# Mutating a minibinder against a PilT domain-containing protein

The starting design was a helical, 66-residue minibinder with no reliably predicted position on its target, a PilT domain-containing protein from Chromatiaceae. All structures and binding outcomes here were computed rather than measured.

Target sequence: MNPPLKTLFDISVLVDALTNAEHPAPESSAALTLAATGHITGYVCAATIESLHDLLARTHGYPGASAKLSALRAMLEIAPVDAEVIDSAMGLGWRYFDDALIHECARVNGLDRVISLNAPDFDAATLPVLAPGELLRQVQAAAA

Starting binder: MSAEERARELFLRFFRNVKEYMRKAGPFTEEEEEELERALRSVPAMFFGGYVDEEFYRKYLEELKS

Predicted structure:
Amino acid sequence: MNPPLKTLFDISVLVDALTNAEHPAPESSAALTLAATGHITGYVCAATIESLHDLLARTHGYPGASAKLSALRAMLEIAPVDAEVIDSAMGLGWRYFDDALIHECARVNGLDRVISLNAPDFDAATLPVLAPGELLRQVQAAAA
Amino acid sequence: MSAEERARELFLRFFRNVKEYMRKAGPFTEEEEEELERALRSVPAMFFGGYVDEEFYRKYLEELKS
Repeated sequence: MNPPLKTLFDISVLVDALTNAEHPAPESSAALTLAATGHITGYVCAATIESLHDLLARTHGYPGASAKLSALRAMLEIAPVDAEVIDSAMGLGWRYFDDALIHECARVNGLDRVISLNAPDFDAATLPVLAPGELLRQVQAAAA
Repeated sequence: MSAEERARELFLRFFRNVKEYMRKAGPFTEEEEEELERALRSVPAMFFGGYVDEEFYRKYLEELKS
């Protein structure tokens, strides 16, 4: 038996799904639906939450941002960030710390993969980093 | 548990969290209430696809107004 893979959503996918109320990004939204239906076990890095609230509040005000974060929290687990995650991310020596932090948050917490709109920029990654469309195709293929 | 059953359970968890937030953080300005209502109306399409239909969630939206 293969349990749903533990999948960390980076901020790029979450912003893409959550900030365009008139024309939601279909692949980013479909990836979140996979978490809602249990086809994956979805995670978000704890450090991402405050940044995401700030971005959502610019579009929706604080109550609207809180409502959307409440929906996200209902379907995603929190991947914690402690000293081990921070030290490990700093130790990678990657040019962009945010990418290192997301990657190491997933790895240290035993998650299986990262989903990002910037997957090609993770060229030094040791975990799979997928675009949302790649995730959708992999889940569809596994169900066959 | 079916995909529909899971999606509906997660929607109910989301709804309860929003209701508690509104109780603790209110009152809101008219503009803030409009943005909150727009966000609440958009959540089913963004996260739940077609698994949470309008008839299912409409009663919860009405409850928030009372």

Each round mutated the incumbent, meaning the best binder so far.

## Round 1: E32A

The E32A variant was predicted to bind less tightly than the starting design. It removed a negative charge from binder helix 2, but neither version had a dependable pose to explain the loss.

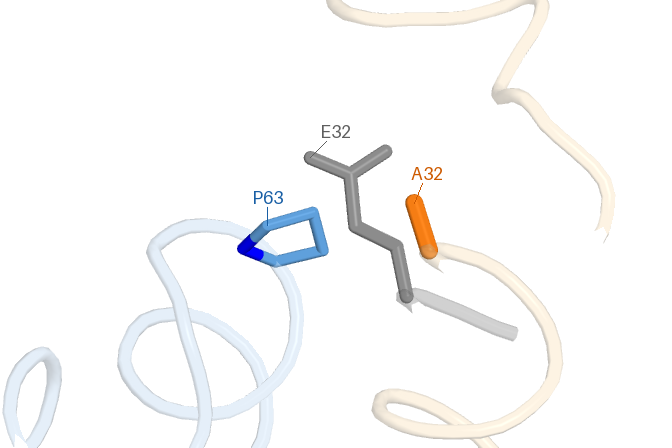
E32A near target P63, with the old side chain gray, the new one orange and the target's residues blue. Only one of the repeated predictions is pictured each time, with dashes for its possible hydrogen bonds; a bond that most other predictions lack is treated as absent in the text.

## Round 2: A3D

With A3D, predicted binding held steady. The new aspartate in helix 1 lay against target T37 and H39 and hydrogen-bonded to the histidine. Those contacts brought no clear gain, so the mutation was not kept.

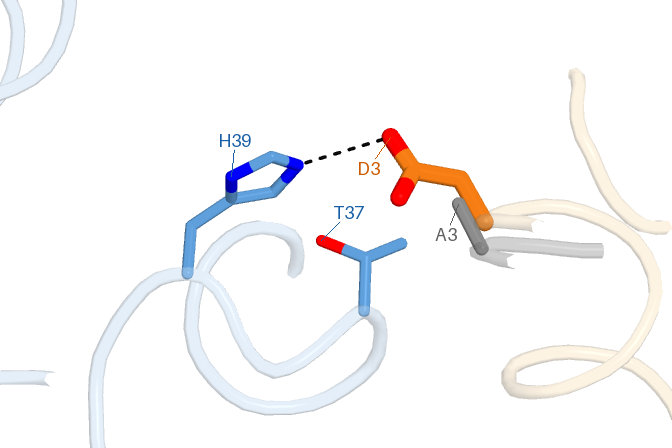
A3D beside target T37 and H39.

## Round 3: E32Y and F47W

For E32Y with F47W, modelled binding deteriorated relative to the incumbent. Both put larger aromatic side chains on helix 2, but without a settled pose neither could be blamed.

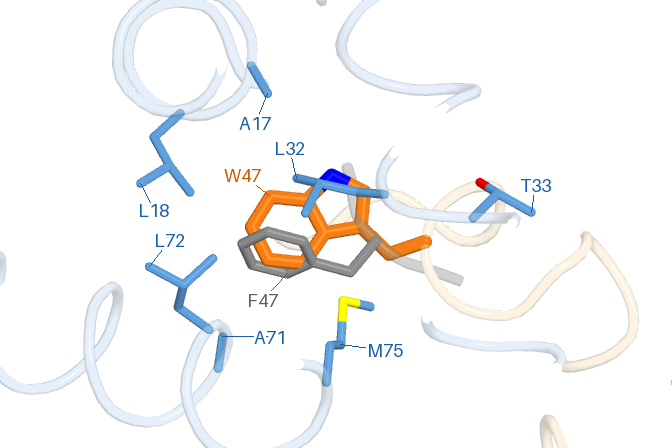
F47W among target L18, L32, A71, L72 and M75.

## Round 4: L10G, A39D, V43M and F47V

Carrying L10G, A39D, V43M and F47V, the binder was predicted to bind worse. Glycine may have loosened helix 1, while helix 2 gained a charge and lost an aromatic ring. There were no trustworthy contacts to check these ideas against.

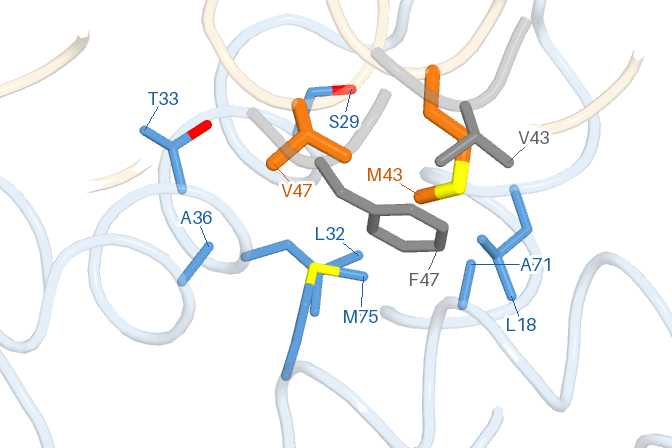
F47V and V43M with target L18, L32, A71 and M75.

## Round 5: E32K

E32K yielded a binder expected to grip less firmly than the incumbent. The pose remained uncertain, but alanine and lysine had now each fared worse alone, suggesting that the glutamate was useful.

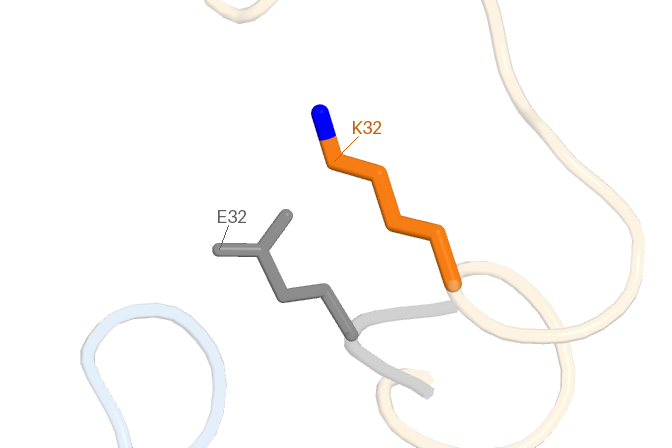
E32K, with the old binder laid onto the new pose and no target residue close enough to draw.

## Round 6: F28K

The F28K variant bound less tightly in the prediction. A flexible, charged side chain replaced an aromatic ring in the loop between helices 1 and 2, and no reliable interface emerged to show why that hurt.

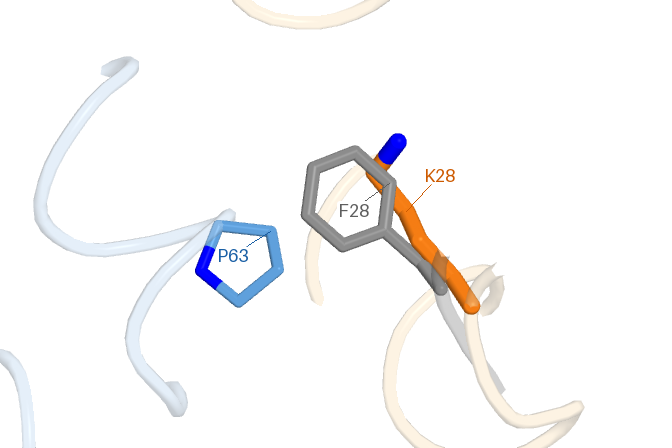
F28K near target P63.

## Round 7: F14N, N17L, Y51S and R58E

With F14N, N17L, Y51S and R58E, computed binding weakened. Helix 1 and the second loop each lost an aromatic ring, helix 1 gained a leucine, and a charge flipped on helix 3. Placement stayed uncertain, as did the cause.

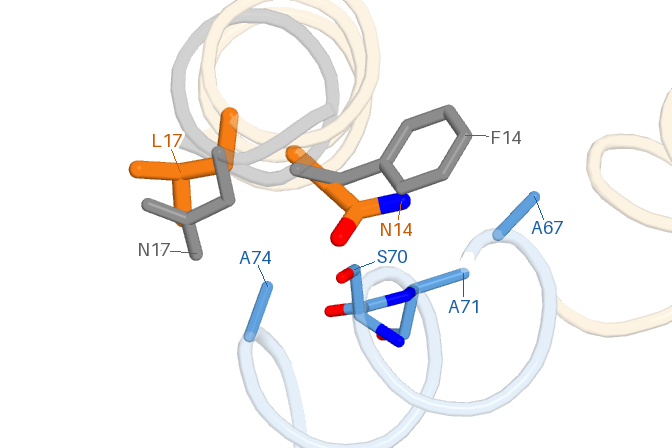
F14N and N17L with target A67, S70, A71 and A74.

## Round 8: F28A

For F28A, predicted binding fell below the incumbent's. Again there was no settled pose, although losses with both lysine and alanine hinted that this loop position preferred a large ring.

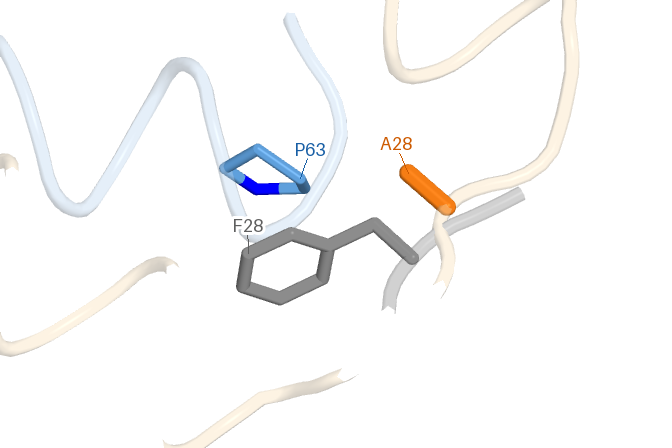
F28A near target P63.

## Round 9: R6H, A39F, S42R and F47H

Carrying R6H, A39F, S42R and F47H, the binder was expected to bind worse. Helix 1 lost an arginine, and helix 2 gained bulk, charge and a more polar ring at position 47. No dependable contacts explained the result, and the starting design remained the incumbent.

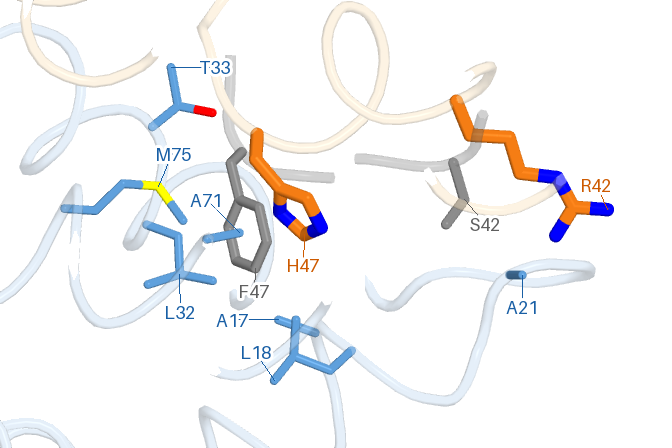
F47H and S42R with target A17, L18, A21, L32 and M75.

## Round 10: N17M, E35Q and R58K

N17M, E35Q and R58K yielded a binder predicted to grip more firmly, and it became the incumbent, now with a defined pose. On helix 1, M17 rested against target S70, R73 and A74, a patch plausibly suited to a flexible, nonpolar side chain. The neutral Q35 on helix 2 met target H60, while K58 on helix 3 made no consistent contact. No single mutation could be credited.

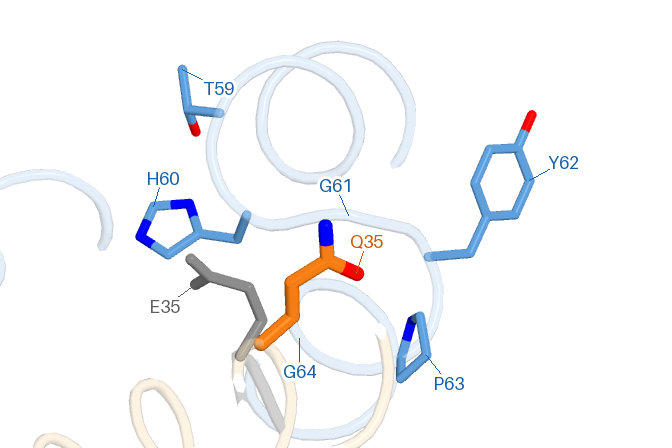
E35Q beside the target stretch from T59 to G64, including H60.

## Round 11: L36F

The L36F variant was predicted to bind far less tightly than the incumbent. L36 on helix 2 had leaned on target P63, and with phenylalanine the pose became unreliable. The larger, rigid ring may not have fitted that space.

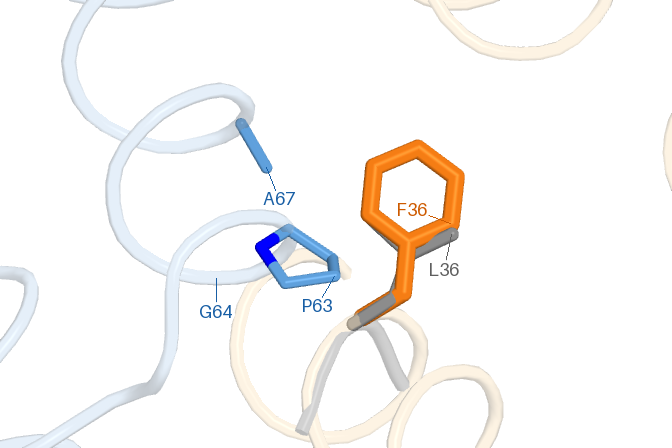
L36F with target P63, G64 and A67.

## Round 12: L36E and G49N

With L36E and G49N, modelled binding weakened sharply and the pose was no longer defined. L36E put a charge where leucine had touched the nonpolar target P63. Binder G49 had hydrogen-bonded through its backbone to target T33, perhaps in a loop shape that suited glycine best. Either change could have been responsible.

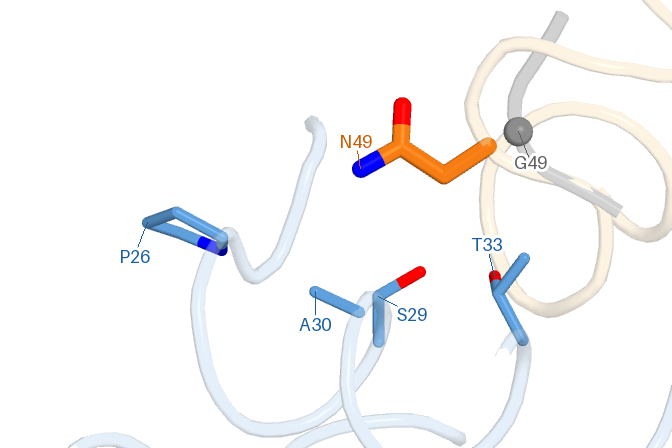
G49N near target P26, S29, A30 and T33.

## Round 13: M46T

For M46T, predicted binding improved on the incumbent's, and the mutation was kept. M46 on helix 2 had contacted target L18, A21 and K68, with a backbone hydrogen bond to target S29. The shorter threonine sat against target A17 instead, and binder V18 eased away from target A67. The contacts alone did not explain the gain.

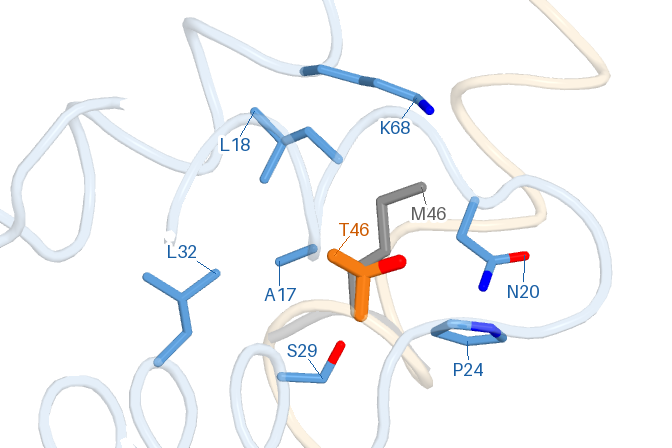
M46T with target A17, L18, S29 and K68.

## Round 14: R6F, A7Q, V18A and E32D

Carrying R6F, A7Q, V18A and E32D, the binder was predicted to bind far worse and could not be placed reliably. R6 had lain along target A36, T37 and G38, and E32 against target P63. A7 had only grazed target A36, as V18 had target A67 and S70. Disturbing the firmer contacts was one possible cause, and crowding by glutamine another.

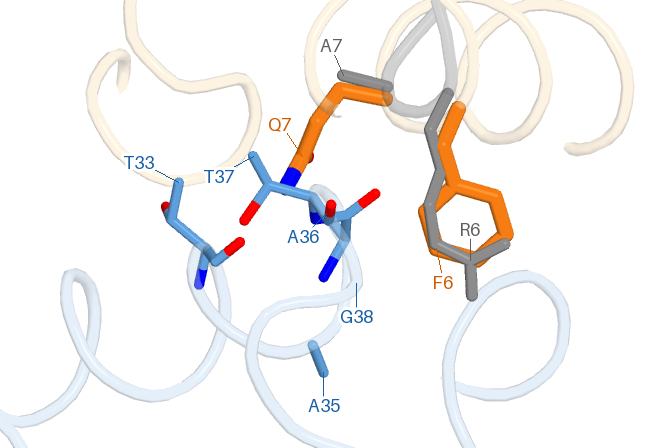
R6F and A7Q laid onto the earlier design's pose, near target A36, T37 and G38.

## Round 15: F28Y and L40V

F28Y and L40V yielded a binder with a firmer computed grip, and both were carried forward. Y28 kept an aromatic ring on target P63, while the shorter V40 on helix 2 only brushed target A67, which leucine had pressed against. Binder V18 now settled onto that alanine, and binder Y21 traded contact with target P63 for a hydrogen bond to target S66. The pair may have let helix 1 seat differently.

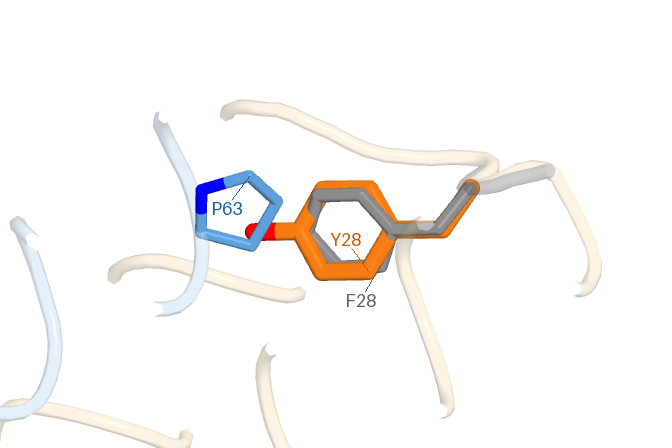
F28Y beside target P63.

## Round 16: F47I

The F47I variant was predicted to bind far less tightly and had no dependable pose. F47 had occupied a hydrophobic pocket of target L18, L32, A71, L72 and M75, with its backbone hydrogen-bonded to target T33. Isoleucine, shorter and branched near the backbone, probably could not fill that pocket.

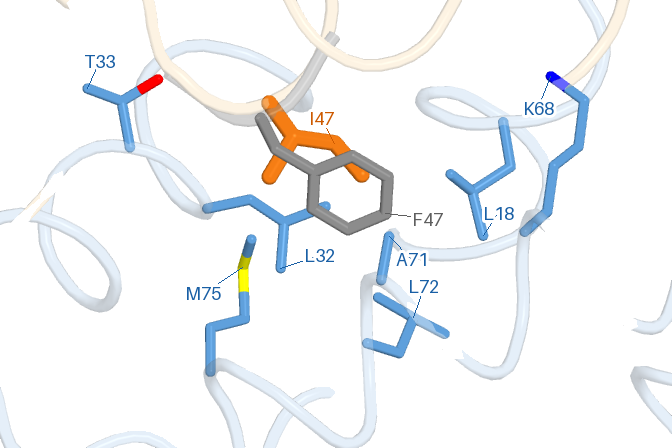
F47I among target L18, L32, T33, A71, L72 and M75.

## Round 17: A3D, L10V, R13K and M22K

With A3D, L10V, R13K and M22K, all on helix 1, predicted binding improved, giving a new incumbent. D3 kept alanine's contact with target T37 and added a hydrogen bond to target H39. V10 touched target A74 and M75, where leucine had touched A36 and M75. K13 stayed on target A74, though close to the like charge of target R73, and position 22 made no steady contact before or after.

Elsewhere, binder S42 gained a hydrogen bond to target K68, binder Y21 lost its bond to target S66, and binder R6 left target A36 and G38. A3D alone had been neutral in the starting design, so credit went to the set.

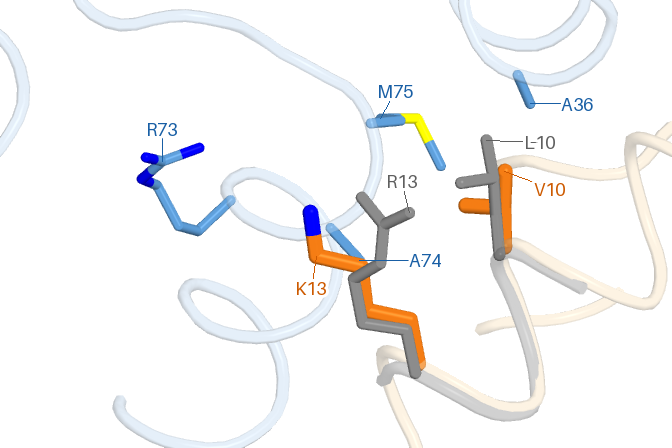
L10V and R13K with target A36, R73, A74 and M75.

## Round 18: F47M

Carrying F47M, the binder was predicted to bind like the incumbent, which stayed in place. Methionine reached the same pocket residues and preserved backbone hydrogen bonding to target T33, although binder S42 lost its bond to target K68 and binder T46 left target A17. Compared with isoleucine, this suggested that reach and shape mattered more than aromaticity.

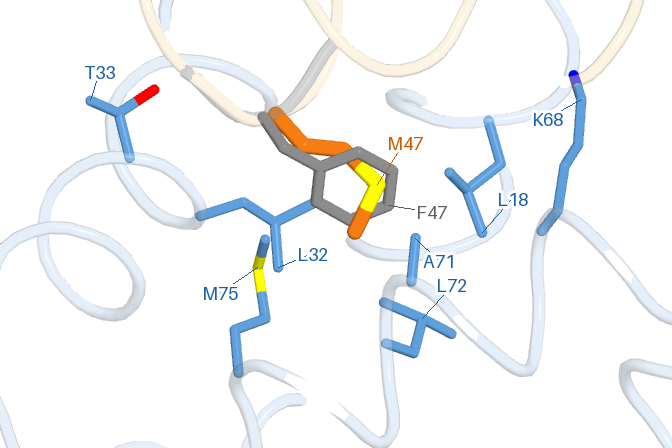
F47M among target L18, L32, T33, A71, L72 and M75.

## The final design and what the target wanted

The best design came from round 17, with a confidently modelled interface and far better predicted binding than the start. It carried A3D, L10V, R13K, N17M, M22K, F28Y, E35Q, L40V, M46T and R58K.

Final binder: MSDEERAREVFLKFFRMVKEYKRKAGPYTEEEEEQLERAVRSVPATFFGGYVDEEFYKKYLEELKS

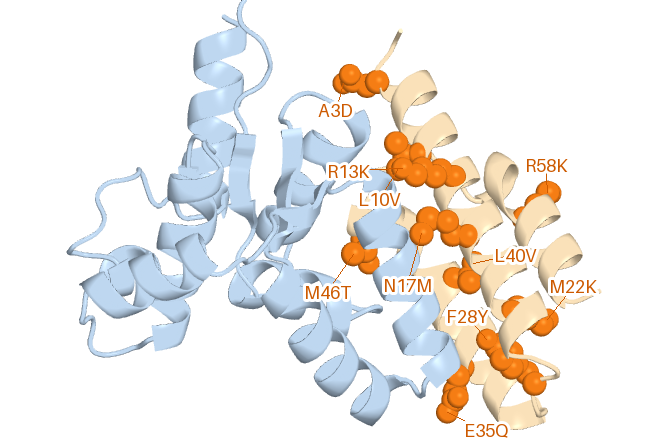
The final complex, with the target pale blue, the binder pale orange and side chains that differ from the start as orange spheres.

The predictions favored phenylalanine or methionine at binder position 47, reaching into the target's L18, L32, A71, L72 and M75 pocket. Nonpolar binder residues V10, F14, M17, V18, V43 and F48 covered the alanine-rich target surface from A67 to M75. Around target P63, the preferred binder residues were an aromatic at 28, glutamate at 32 and leucine at 36.

The favored design also had compact side chains at 40 and 46. Its hydrogen bonds ran from D3 to target H39, from S42 to target K68, and from the T46 and G49 backbones to target S29 and T33, respectively. Many of these features were never tested alone. The clearest changes to avoid, according to the single-mutation predictions, were isoleucine at 47, phenylalanine at 36, and alanine or lysine at 28 or 32.